Student: The target is a DUF3368 domain-containing protein from Bacteroidota.

Target sequence: MIIVSDTSVITNLYQIGQLDILEELFSEIVIPQGVYEELEKLPEQKMQIDAINWITIRKIKDEARYFQLRKTLDRGESESIVLAIELRADALLIDEKKGRKIARESGVEVPGLLGVLWKQKLKA

Starting binder: QNLIFNMDEEEILRLLRFARRLLRELVRRRRRRRRRGEEGREGAAREDRRLRIFIAELLIQVVDAFRDLQERRRRRRRRRRRRRRRRRQ

Here is the predicted structure of the unmutated complex.
């Protein structure tokens, strides 16, 4: 199972102490080089991410698609979508609405379609 | 899609706990399949993938809800500081 992640998903899960759930769910995830470079900018986060052995860093090859996406999306989002397409990823973890919409339009599986029903279960 | 709007910290933690319960069930289902020798069945693999994707969706909503909560808290702190400065003038 191939899972690609964007920066904000990793950063926010790290901030709430829940990053290890990704290992338990997927065993490993893949991030593009640009996402890794964004994560490096925060020293405490850099130390934690560098210690993780279940995150693999990959470079994208399709620069033309990347530059097209960059007209609307930031670097991390654009590289994450391109990488998900190149790897035929089973899902892309991306939490920004515009990025999610564009990824789905590109044929990428993006979680977020099935969450409504859990609210009814929580009320019981 | 406004499921996460105005969730408090307790509600966010309940959603996270629900996601973790489903994760434990995923692990139990995989262990049961291994004991029964049902590993590699196409139907079982498809169901496992669907559950893992659903749990990932819940985690994205936890992330969104937590970010929304933090932004609301920052707005309240800014308003309180401005009200305190005006009273001291």
């Amino acid at each position: 199972m191939i899972i690609v992640s964007d920066t904000s998903v990793i950063t926010n899960l790290y901030q709430i102490g829940q990053l290890d759930i990704l290992e338990e769910l997927f065993s490993e995830i893949v991030i593009p080089q640009g996402v890794y470079e964004e994560l490096e900018k925060l020293p405490e986060q850099k130390m934690q991410i560098d210690a993780i052995n279940w995150i693999t860093i990959r470079k994208i090859k399709d620069e033309a698609r990347y530059f097209q996406l960059r007209k609307t999306l930031d670097r991390g989002e654009s590289e994450s979508i391109v990488l998900a397409i190149e790897l035929r990823a089973d899902a892309l973890l991306i939490d920004e609405k515009k990025g999610r919409k564009i990824a789905r339009e590109s044929g990428v599986e993006v979680p977020g379609l099935l969450g409504v029903l859990w609210k009814q279960k929580l009320k019981a | 899609q406004n499921l996460i709007f105005n969730m408090d910290e307790e509600e966010i933690l309940r959603l996270l706990r629900f996601a973790r319960r489903l994760l434990r069930e995923l692990v139990r289902r995989r262990r049961r399949r291994r004991r029964r020798g049902e590993e590699g069945r196409e139907g079982a693999a498809r169901e496992d993938r669907r559950l893992r994707i659903f749990i990932a969706e819940l985690l994205i909503q936890v992330v969104d809800a937590f970010r929304d909560l933090q932004e609301r808290r920052r707005r309240r702190r800014r308003r309180r500081r401005r009200r305190r400065r005006r009273r001291r003038q």

Tutor: Every structure and binding effect here is a computed estimate that experiments would have to confirm.

Student: Would A65V in the binder be a gain or a loss for binding?

Tutor: A large predicted gain, so it is carried forward. Neither alanine nor valine at this spot in the second helix keeps steady contact with the target. However, the binder's neighboring F66 picks up contacts with the target's N12 and Q15. The benefit may be indirect, perhaps through how the helix is seated.

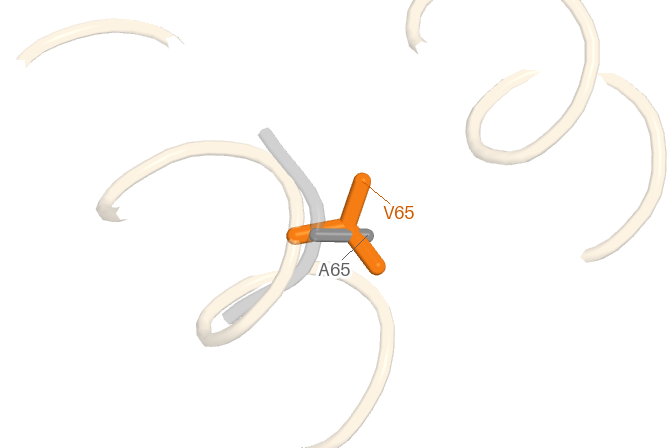
The binder's A65V swap, with the old side chain gray and the new one orange; target residues, blue in these close-ups, are too distant to appear here. The close-ups each come from a single predicted structure, whose polar contacts are dashed; the description keeps to bonds found in a majority of the models.

Student: Does binding get worse or better with the I60E mutant?

Tutor: Much worse, the predictions say. I60, in the second helix, nestles among the target's V9, L93, D95 and G112, and the mutant cannot be placed reliably on the target. Glutamate probably pays for putting a charge against greasy side chains and beside the acidic D95.

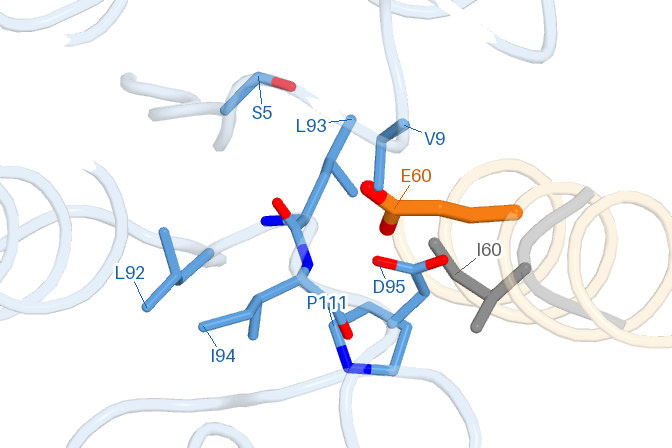
I60E laid onto the earlier pose, with target residues including V9, L93 and D95.

Student: Is the combination of L15M, L23F and I55Y harmful or helpful?

Tutor: Very harmful, going by the model. In the first helix, L15 touches the target's W118, and L23 touches its E24 and L25. I55, in the second, also leans on that L25. No dependable binding position remains. Two aromatic rings may crowd the target's L25, but no single swap can be blamed.

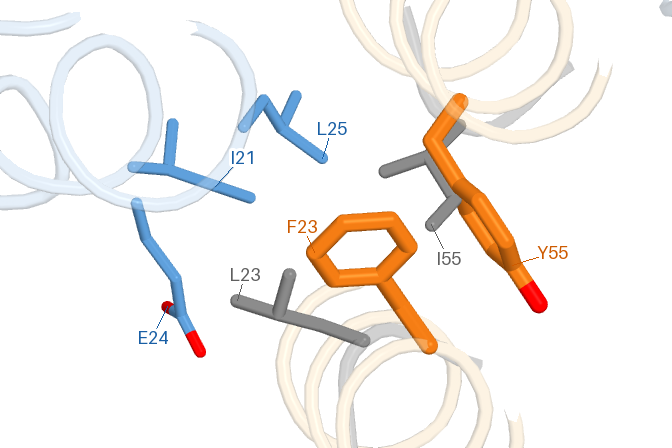
L23F and I55Y, with the target's I21, E24 and L25.

Student: What's the likely effect of L59M?

Tutor: Likely a large loss in binding. L59, in the second helix, rests against the target's I21, and with methionine the arrangement of the complex becomes uncertain. Both residues are hydrophobic, so leucine's branched shape may matter as well as its greasiness.

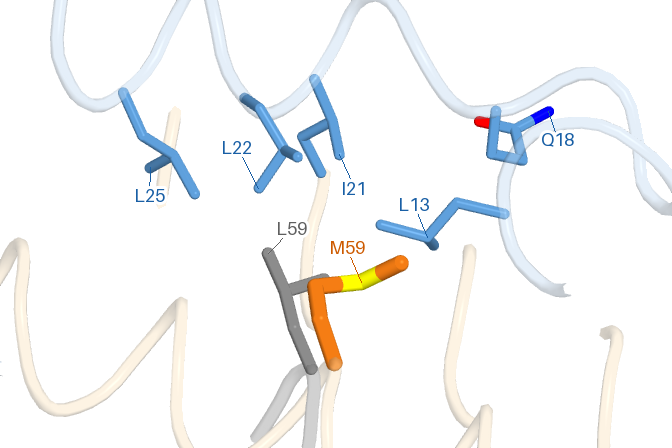
L59M, with target residues including I21, L22 and L25.

Student: Is the mutant with R49E, I55Y and R67K predicted to bind more strongly?

Tutor: No, it is predicted to bind far more weakly, with no settled position. Beforehand, these second-helix residues all reach the target: R49 touches M1, I55 touches L25, and R67 forms a salt bridge with D95. Lysine keeps a positive charge, so the charge reversal or the bulky tyrosine may be the trouble. I55Y has now appeared in two losing mutants, though never alone.

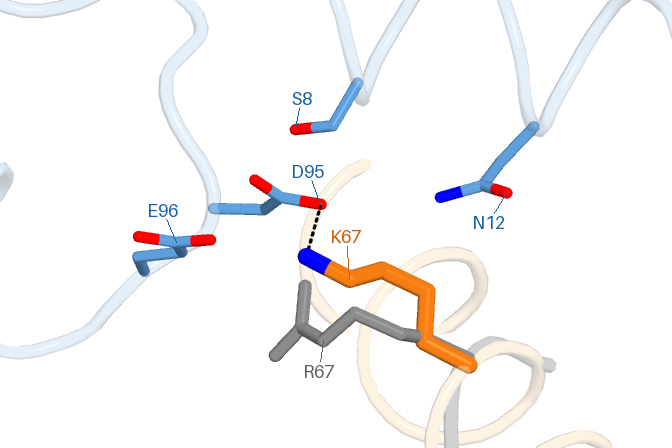
R67K, with the target's S8, N12, D95 and E96.

Student: What's the binding verdict on E57V?

Tutor: Unfavorable: much weaker predicted binding. E57, in the second helix, lies against P111 and G112 in a target loop, and the valine mutant has no trustworthy fit. Valine branches close to the backbone and its side chain cannot hydrogen-bond, either of which could suit that loop poorly.

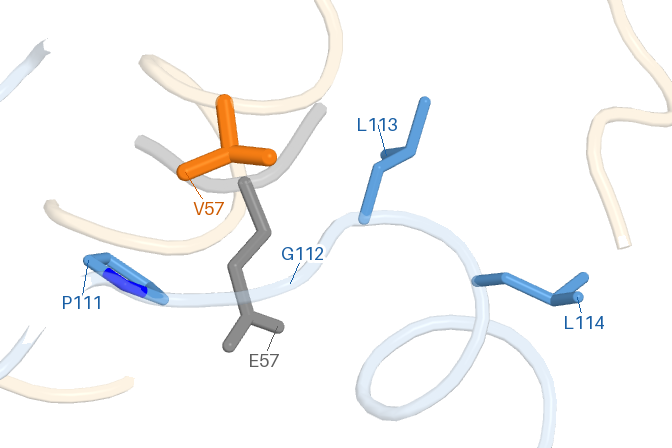
E57V, with the target's P111, G112, L113 and L114.

Student: Would L16N be a gain or a loss?

Tutor: A large computed loss. L16, in the first helix, lies against the target's Q18, and asparagine leaves the binder's placement in doubt. A polar partner might seem natural for glutamine, but leucine may be supplying nonpolar packing, and it also favors a helix more than asparagine does.

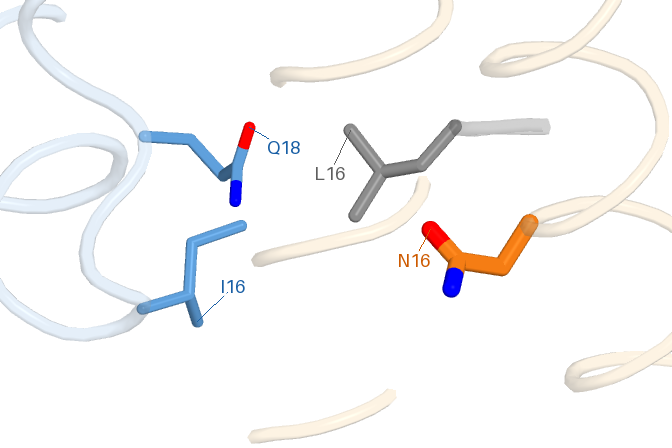
L16N, with the target's I16 and Q18.

Student: Does L59S make binding worse or better?

Tutor: Much worse, most likely. The model no longer finds a convincing complex. Serine is small and polar, so it probably cannot fill the space that leucine occupies against the target's I21.

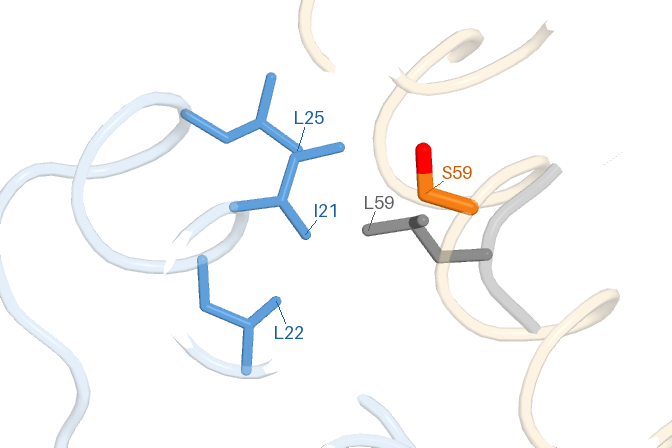
L59S laid onto the earlier pose, with the target's I21, L22 and L25.

Student: Is L16F harmful or helpful?

Tutor: Very harmful, by prediction. Leucine's contact with the target's Q18 gives way to an unresolved binding position. Phenylalanine is nonpolar and still loses, as asparagine does, which suggests that size and shape count here too.

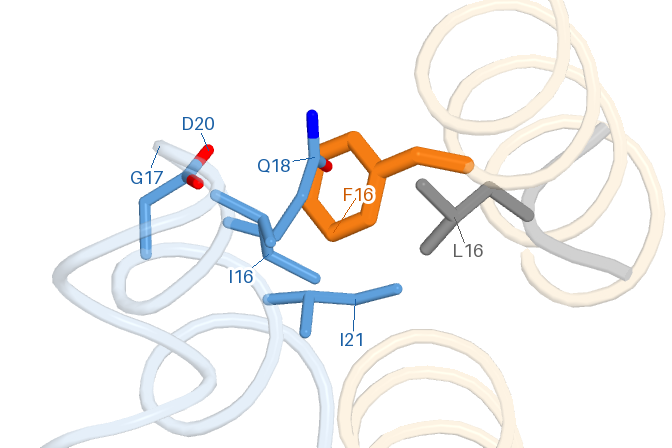
L16F, with target residues including I16, Q18 and I21.

Student: What's the likely effect of R20L?

Tutor: Likely a large loss in binding. R20, in the first helix, hydrogen-bonds to the target's Q18, forms a salt bridge with D20 and touches I21. Leucine keeps only a packing contact with Q18, and the binder shifts. Its L16 leaves the target's Q18 and its L23 leaves E24. Meanwhile the binder's V27, R30 and R31 reach that E24 through packing, a backbone hydrogen bond and a salt bridge, respectively. These new contacts apparently cannot replace the arginine's anchoring.

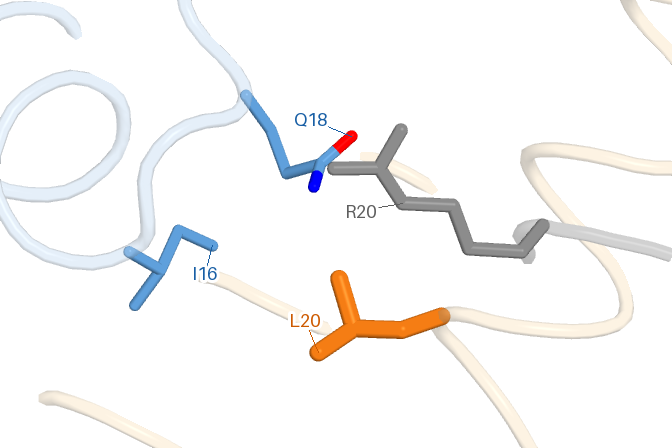
R20L, with the old binder laid onto the new pose and the target's I16 and Q18 shown.

Student: Is the mutant with E11S, A56F and E57R predicted to bind more strongly?

Tutor: No, it appears to bind far more weakly, and its position is unreliable. E11, in the first helix, only grazes the target's W118. A56, in the second, sits against the target's F26 and P111, while E57 meets P111 and G112. Two bulky replacements side by side could overcrowd this patch, though their effects cannot be separated.

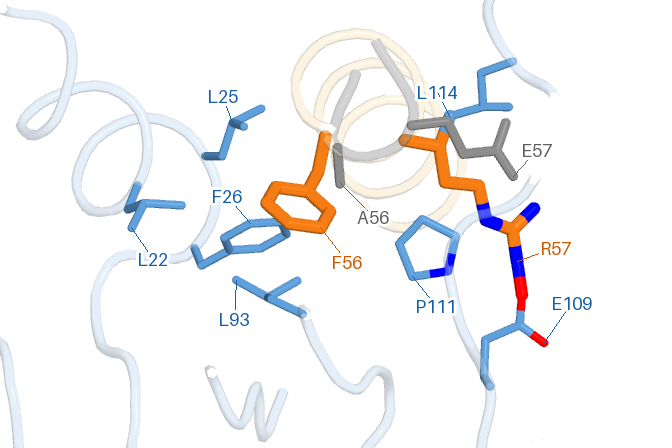
A56F and E57R, with target residues including F26, E109 and P111.

Student: What's the binding verdict on F18L, L23A and R52Y together?

Tutor: Unfavorable: much weaker computed binding, with no clear docking position. F18, in the first helix, has no lasting target contact in the best design so far. L23 touches the target's E24 and L25, and R52, in the second helix, touches its M1 and L25. Shrinking one neighbor of L25 and making another aromatic may spoil the fit, while F18L could disturb the binder's own packing.

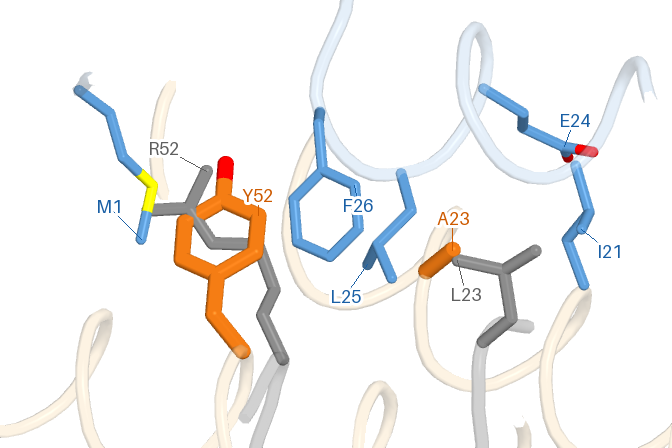
R52Y and L23A, with target residues including M1, E24 and L25.

Student: Would R52K alone be a gain or a loss?

Tutor: A predicted gain, and it joins A65V in the best design so far. Lysine lies against the target's M1 and L25 just as arginine does. Both offer a long hydrocarbon stem with a positive tip, and the unchanged contacts don't explain lysine's advantage.

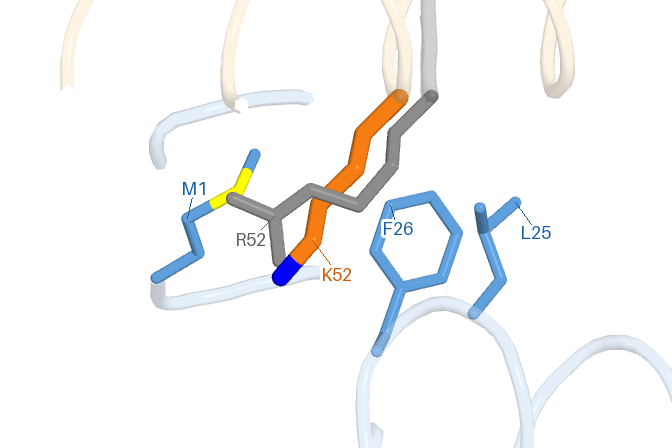
R52K, with the target's M1, L25 and F26.

Student: Does binding get worse or better with L16K?

Tutor: Much worse, according to the model, which cannot settle on a placement. Lysine puts a flexible, charged side chain where leucine meets the target's Q18. With asparagine and phenylalanine also losing, this site seems to prefer a medium-sized aliphatic residue.

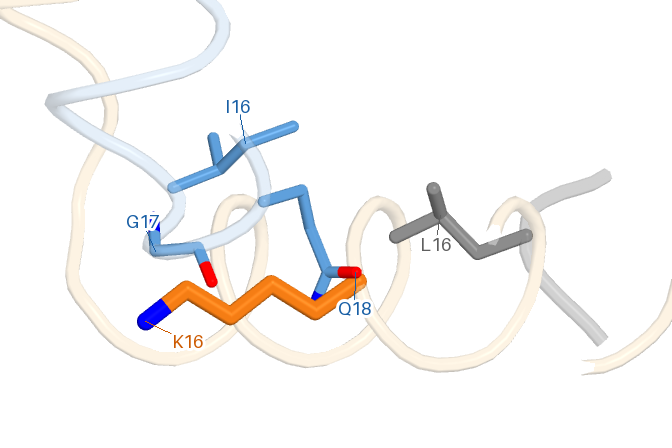
L16K laid onto the earlier pose, with the target's I16, G17 and Q18.

Student: Is the combination of D8L, E57S and R67E harmful or helpful?

Tutor: Helpful, the predictions say, and all three are kept. In the first helix, D8 has no steady target contact, whereas L8 brushes the target's W118 and L122. In the best design so far, E57 touches the target's P111 and L114 but sits near the like-charged E109. Serine removes that charge, touches P111 and G112, and hydrogen-bonds to the G112 backbone. Valine also removes the charge yet loses, so small size and a hydroxyl may be what matter.

R67E gives up a salt bridge, a backbone hydrogen bond and packing with the target's D95. The glutamate instead touches and hydrogen-bonds to N12, though it remains near the negative D95. The binder's I53 also trades the target's M1 for P111. No swap is isolated, so the credit belongs to the set.

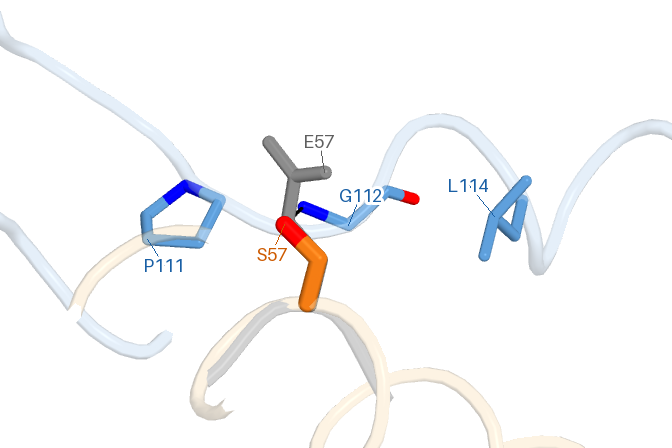
E57S, with the target's P111, G112 and L114.

Student: What's the likely effect of A56E, L59F and E67A together?

Tutor: Likely a large loss in binding, with no credible fit left. A56E brings a charge to the target's F26 and P111, L59F enlarges the residue against its I21, and E67A removes the group that hydrogen-bonds to its N12. Any of them could contribute.

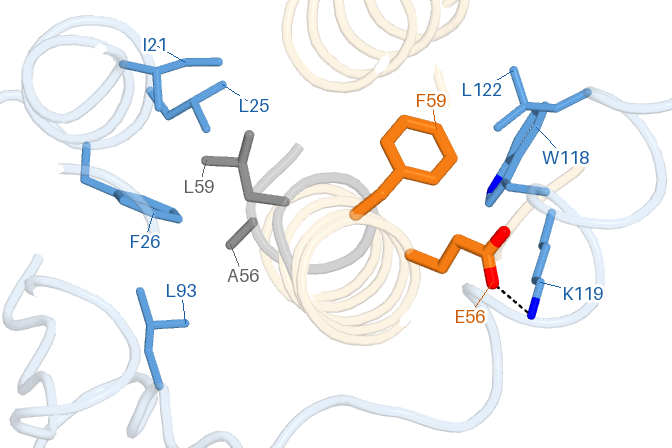
L59F and A56E, with target residues including I21, L25 and F26.

Student: Is the L59D mutant predicted to bind more strongly?

Tutor: No, it is predicted to bind far more weakly, and its placement is again doubtful. Aspartate offers a short, charged side chain to the target's hydrophobic I21. Together with the methionine and serine results, this suggests a site that needs both leucine's nonpolar character and its shape.

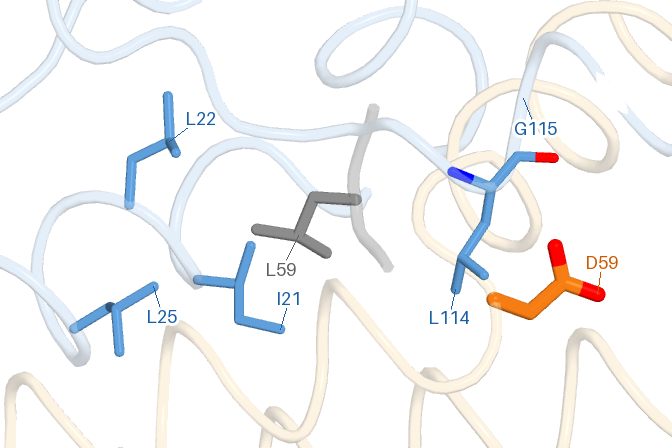
L59D laid onto the earlier pose, with target residues including I21, L22 and L25.

Student: Which design comes out best overall?

Tutor: The one carrying D8L, R52K, E57S, A65V and R67E. It is predicted to bind far better than the starting binder, with a confidently modelled interface.

Final sequence: QNLIFNMLEEEILRLLRFARRLLRELVRRRRRRRRRGEEGREGAAREDRRLKIFIASLLIQVVDVFEDLQERRRRRRRRRRRRRRRRRQ

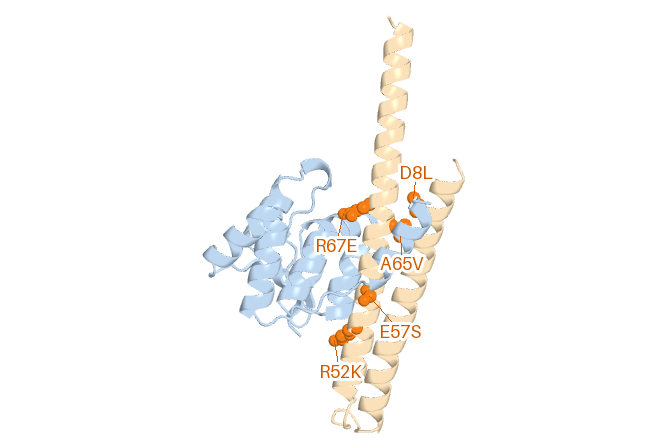
The final complex, with the target pale blue, the binder pale orange and the changed side chains as orange spheres.

Student: So what does this target want from a binder?

Tutor: The predictions favor a closely fitted, largely hydrophobic second helix. They keep L59 against the target's I21, I60 against its V9 and L93, and the small A56 against its F26 and P111. The binder's L23, K52 and I55 gather around the target's L25. In the final model, the binder's Q61, D64, V65 and D68 meet the target's W118, while F66 covers its N12, Q15 and I16.

On the first helix, they favor leucine at 16 beside the target's Q18, and arginine at 20, which hydrogen-bonds to Q18 and pairs with the target's D20 and E24. The binder's R49 adds a salt bridge to the target's D90. Serine at 57 and glutamate at 67 supply hydrogen bonds to the target's G112 and N12, although their support comes only from a combined mutant.

The predictions disfavor acidic residues at binder positions 59 and 60, valine at 57, leucine at 20, and every replacement tried for L16 or L59, even hydrophobic ones. Added bulk near the target's L25 and F26 also looks risky, though that evidence comes from swaps made together.